The binder in this study covers a patch of strands and neighbouring loops on a bacterial protein of the bifunctional nuclease family. Much of this surface is nonpolar, with charged side chains and backbone groups offering polar partners. All structures and outcomes are computed, and none has been confirmed by experiment.

Target sequence: MATMDQPRNHDGVFRVVQVDQVIYDFSLATARVVLREAEGVRRTLTLPVALHDATSIHQAQQHALGRRPATNELMIFILQELQADVIAARIVTERDGVYYGELDLMTTRGRRVFDCRPSDAIALALRQVVPAPLLVAQELLGPG

Starting binder: MKLSKEERAEKAKKIVEEMEKNFPDDEALLAYVKIRAKDAPKSMEAFERFEKFVARVFKDKEKN

The predicted pose of the binder on its target:
């Protein structure tokens, strides 16, 4: 009796999405990022995030510089200096309301994939000079 | 040799076709390459960065 998980290619189909909306709820000190399929049926994922993470994504969409302490700005500068490209930000799975992401890089030493909070991966992908695609596992998408 | 915008666009298109042939199941890489290919014709600098990225991808493939 096998206890192995199914091969990822059955559950690992990813769809390209865009940030459709960033919604703030200051009364609850929370935010949501709505990710929508770029093509096709236009399904969505509404990603719960902290307020500051939503702000980071919003500022990344605008390529805002110099207005904040520079964590994601510094990280992009470092990646550029090291000649590393963000190939994609992926949202891979969800467990108990928590979403798990990946940052997919091509570096001078080869392809590297890091576990990464979805909000950070999204912000870094959007901050590249040529923004990298955002990908969401197909099973996480639902009607808009 | 300097290339026109049109020549860069044609070369970028051929690069995408080659990438699709060599990495047919790599959704992230292909999505990224297509985005870069749209940007690459805008300047020689953008085009050269695109070619350098592609060369790095193929070098990594040969090592693995």

The binder's second helix lays A31, Y32 and I35 against target P133, and R36 and D39 against V130. Its third helix brings F53, R56 and V57 to target M106. Salt bridges join binder D26 to target R111, and binder R36 and R56 to target D85.

Each candidate carries one mutation and is compared with the baseline, the best design so far. Only a candidate that ranks better replaces it.

## Candidate 1: I35V

I35V leaves predicted affinity about unchanged. In the second helix, isoleucine rests against target P133, whereas the shorter valine only grazes V130 and P131. The P133 contact seems dispensable here, but the baseline keeps isoleucine.

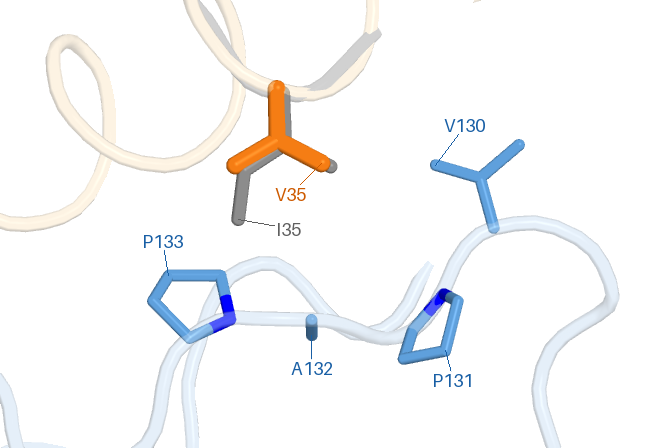
I35V near target V130, P131, A132 and P133, with the old side chain gray, the new one orange and target residues blue. Each close-up shows one of several predicted models, with close polar atoms joined by dashes; only those that persist from model to model count as bonds in the text.

## Candidate 2: D26L

D26L makes a far poorer predicted binder. The loop aspartate forms a salt bridge with target R111, which uncharged leucine cannot do. The variant has no reliable placement on the target, suggesting that this pairing helps anchor the binder.

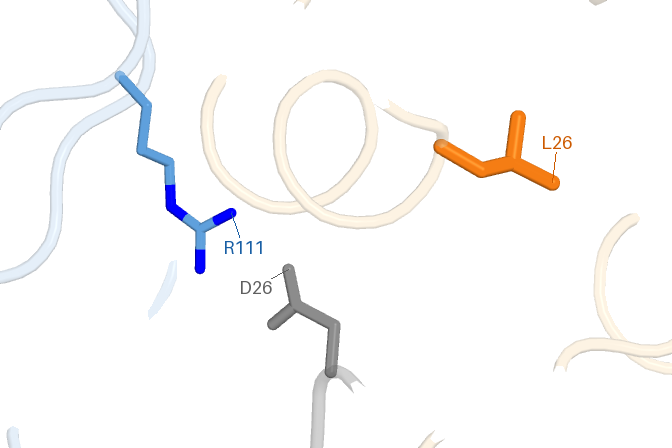
D26L beside target R111, with the variant overlaid on the baseline pose.

## Candidate 3: D60S

With D60S, the design ranks much worse. Aspartate in the third helix lies against target G110. Serine makes no lasting contact and the binder shifts, perhaps because the smaller side chain no longer reaches that loop.

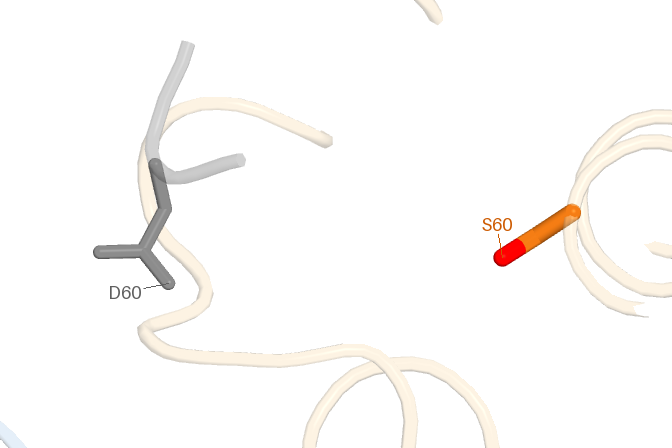
D60S with the old binder overlaid on the new pose, where no target residue is near enough to draw.

## Candidate 4: A28S

A28S is expected to enhance affinity. Alanine in the second helix only brushes its target neighbours, including I87, R90 and D104. Serine adds a hydroxyl that hydrogen-bonds to R90, and binder E27 gains contact with target V13. Supplying a polar partner with little extra bulk probably explains the gain. This design becomes the baseline.

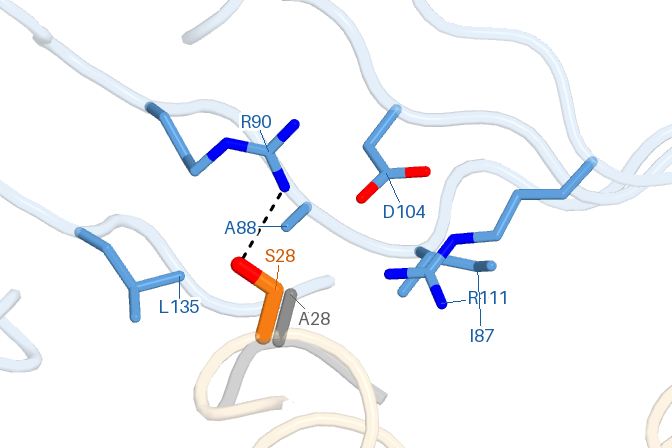
A28S among target I87, A88, R90, D104, R111 and L135.

## Candidate 5: R56P

R56P is expected to reduce affinity sharply. In the current baseline, this third-helix arginine hydrogen-bonds to the backbone of target Q83 and lies along M106 and T108. Proline keeps none of these contacts, and the binder sits differently. Losing arginine's reach is a likely cause, and proline may also distort the helix.

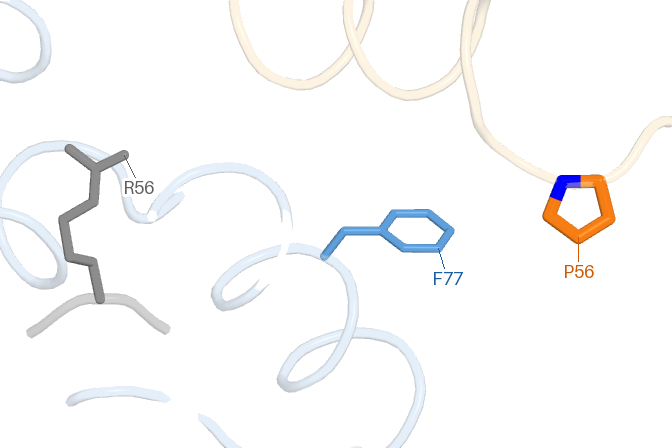
R56P near target F77, with the old binder overlaid on the new pose.

## Candidate 6: R36N

The R36N candidate ranks far below the baseline, in which the second-helix arginine leans on target V130. With asparagine, the binder cannot be placed with confidence. Arginine's long chain or its charge may be needed here.

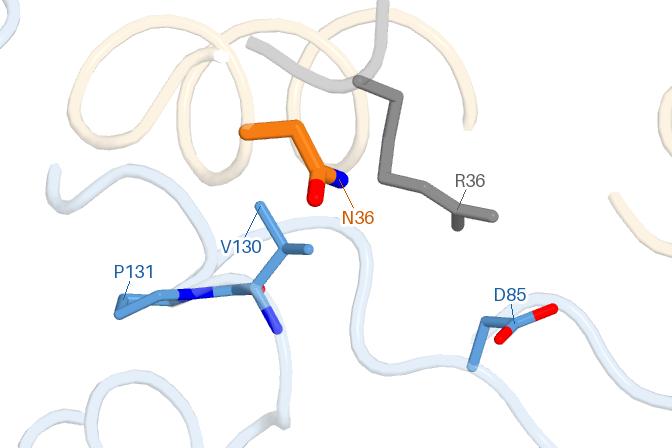
R36N near target D85, V130 and P131, with the variant overlaid on the baseline pose.

## Candidate 7: D60W

D60W yields a much poorer predicted binder. Aspartate's contact with target G110 disappears, tryptophan finds no stable partner, and the pose changes. Since smaller and larger replacements both fare badly, aspartate's particular shape or charge may matter.

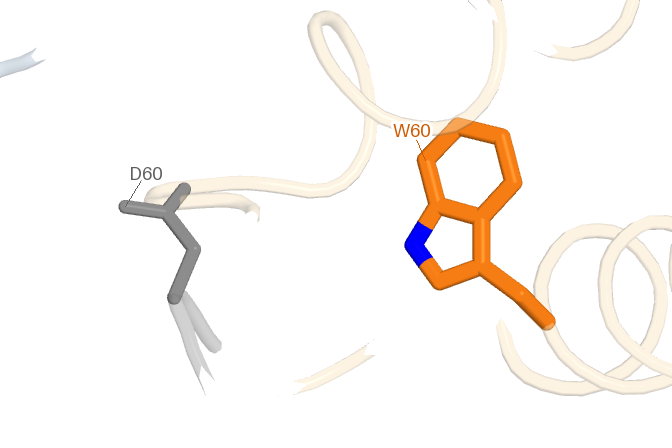
D60W with the old binder overlaid on the new pose and no target residue within drawing range.

## Candidate 8: S28E

S28E ranks worse. Glutamate trades serine's hydrogen bond to target R90 for salt bridges with R8 and R90 and touches L135, but it also approaches the negatively charged D104.

Elsewhere, binder Y32 gains hydrogen bonds to target Q128 and the V130 backbone, and binder R56 settles against Q83. However, binder E27 loses its hold on target V13 and the F14 backbone, and binder A31 leaves P133. Repulsion and these losses plausibly outweigh the new bonds, so serine stays.

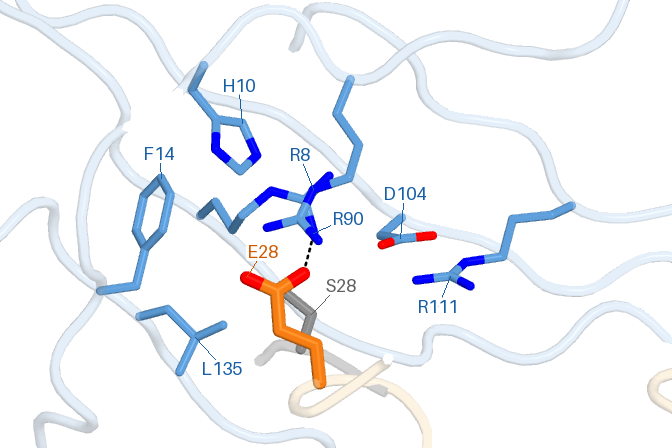
S28E among target R8, H10, F14, R90, D104, R111 and L135.

## Candidate 9: R36Q

A large drop in affinity is predicted for R36Q. Glutamine still meets target V130, as arginine does, but the binder adopts another pose. Touching V130 is apparently not enough, and both neutral amides tried here lack arginine's length and charge.

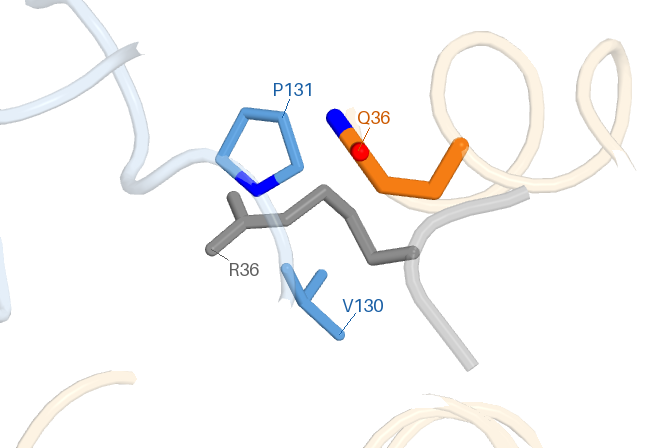
R36Q near target V130 and P131, with the old binder overlaid on the new pose.

## Candidate 10: L29A

L29A is a poorer predicted binder. At this second-helix position, leucine and alanine alike only skim target I87 and R111, yet binder D60 loses its contact with target G110. The effect may be indirect, with leucine supporting the arrangement of the binder's helices.

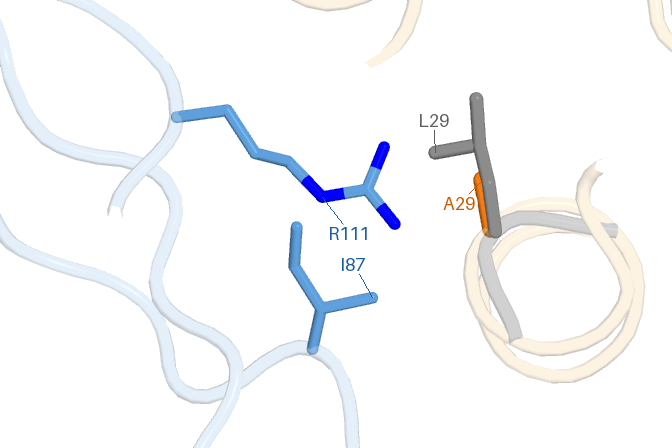
L29A beside target I87 and R111.

## Candidate 11: A31I

Introducing A31I makes the design rank far worse. Alanine in the second helix fits against target P133, while the isoleucine variant has no dependable pose. A bulky, branched side chain probably lacks room where helix and target come this close.

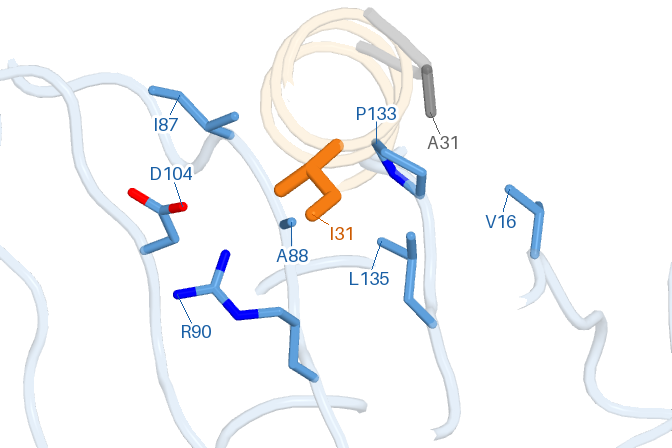
A31I near target V16, I87, A88, R90, D104, P133 and L135, with the variant overlaid on the baseline pose.

## Candidate 12: R56L

R56L is expected to reduce affinity greatly. Arginine's contacts with target Q83, M106 and T108 vanish, and the binder moves to a different pose. Leucine suits helices well, so helix distortion alone is unlikely to explain this position's sensitivity. A long side chain that donates hydrogen bonds seems important.

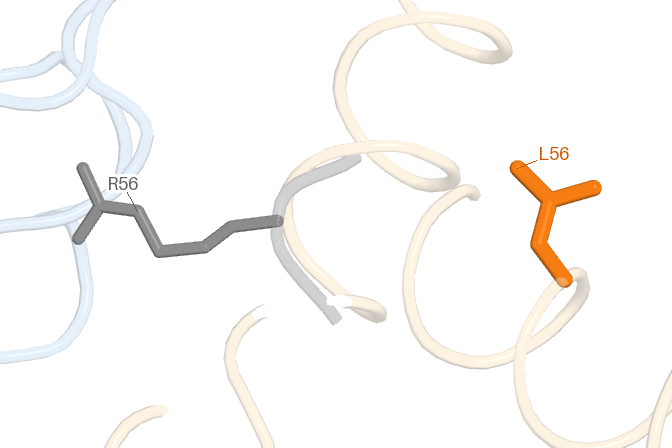
R56L with the old binder overlaid on the new pose, where no target residue lies close enough to show.

## Candidate 13: D26S

The design carrying D26S ranks much worse. Serine is small and polar but cannot reproduce aspartate's salt bridge with target R111, and the binder's placement becomes uncertain. Polarity alone appears insufficient.

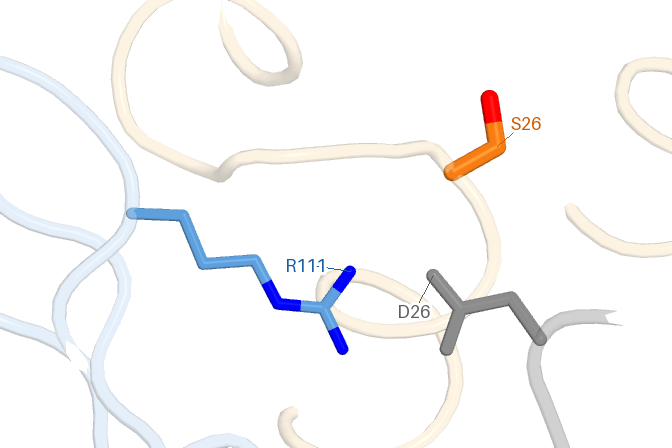
D26S beside target R111, with the variant overlaid on the baseline pose.

## Candidate 14: K63R

K63R gives a far poorer predicted binder. This lysine, at the end of the third helix, has no persistent contact with the target, and arginine preserves its charge. Even so, no trustworthy pose emerges. The contacts do not explain this result.

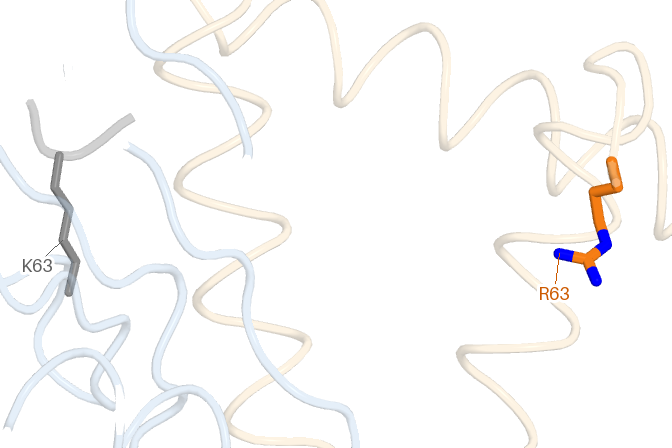
K63R with the variant overlaid on the baseline pose and no target residue near enough to draw.

## Candidate 15: D26E

For D26E, the expected loss of affinity is large. Glutamate retains the charge with which aspartate engages target R111, yet the binder finds no well-defined position. Taken with leucine and serine, this suggests that the loop needs aspartate's short geometry, and that charge alone is not enough.

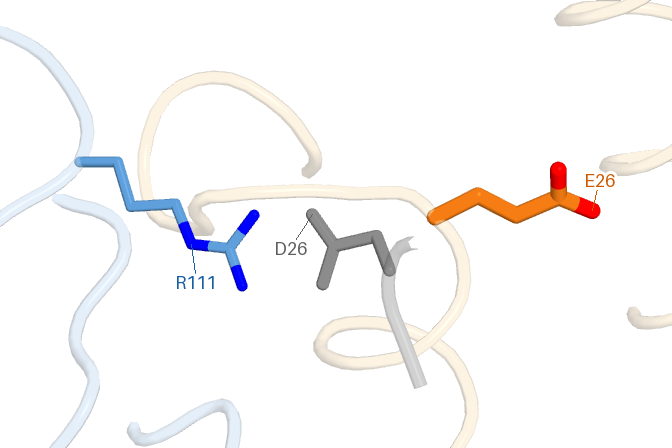
D26E beside target R111, with the variant overlaid on the baseline pose.

## Candidate 16: V57I

V57I ranks far worse. Valine in the third helix nestles against target M106, while isoleucine leaves the pose unresolved. The extra carbon may crowd a snug fit, though no reliable structure confirms this.

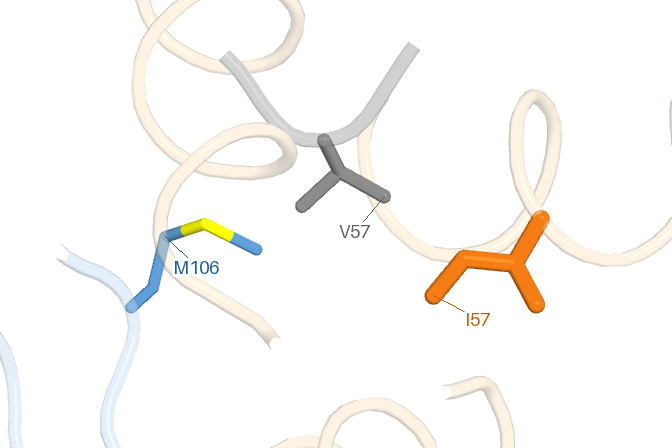
V57I beside target M106, with the variant overlaid on the baseline pose.

## Candidate 17: E27Q

E27Q is a better predicted binder. Glutamate, early in the second helix, touches target V13 and F14 and hydrogen-bonds to the F14 backbone. Glutamine preserves these contacts and adds a hydrogen bond to the G12 backbone. Its amide can donate as well as accept hydrogen bonds, which probably suits this stretch of backbone. The mutation joins the baseline.

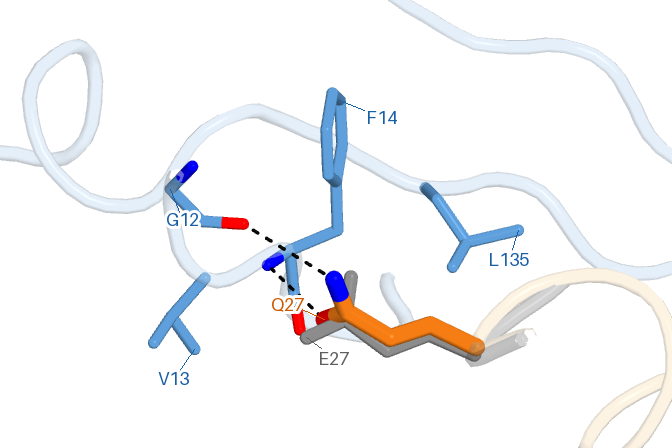
E27Q beside target G12, V13, F14 and L135.

## The resulting design

The best design combines A28S and E27Q. It ranks better than the starting binder, and its interface is predicted with confidence.

Final binder: MKLSKEERAEKAKKIVEEMEKNFPDDQSLLAYVKIRAKDAPKSMEAFERFEKFVARVFKDKEKN

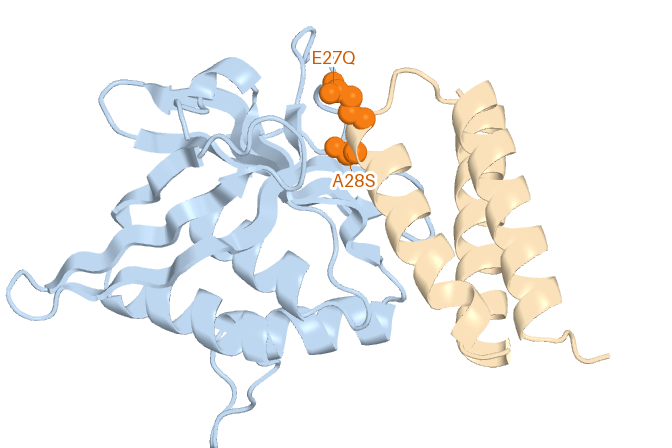
The whole final complex, with the target pale blue, the binder pale orange and the mutated side chains as orange spheres.

The predictions favor precisely sized polar groups at the start of the binder's second helix and in the loop before it: aspartate at 26 for target R111, glutamine at 27 for the G12 and F14 backbone, and serine at 28 for R90. Further along, they favor a small alanine at 31 against target P133, leucine at 29 and arginine at 36 beside V130. Position 35 tolerates valine or isoleucine. Binder Y32, D39 and F53 also line the interface but remain untested.

In the third helix, the predictions favor arginine at 56 to span target Q83, M106 and T108, valine at 57 against M106, and aspartate at 60 beside G110. Lysine is preferred at 63 for reasons that remain unclear. They argue against extra bulk at 31 and 57, a negative charge at 28 near target D104, and shortening either arginine. On this surface, even a conservative swap can upset the modelled pose, and the predicted gains come from added hydrogen bonds with little change in size.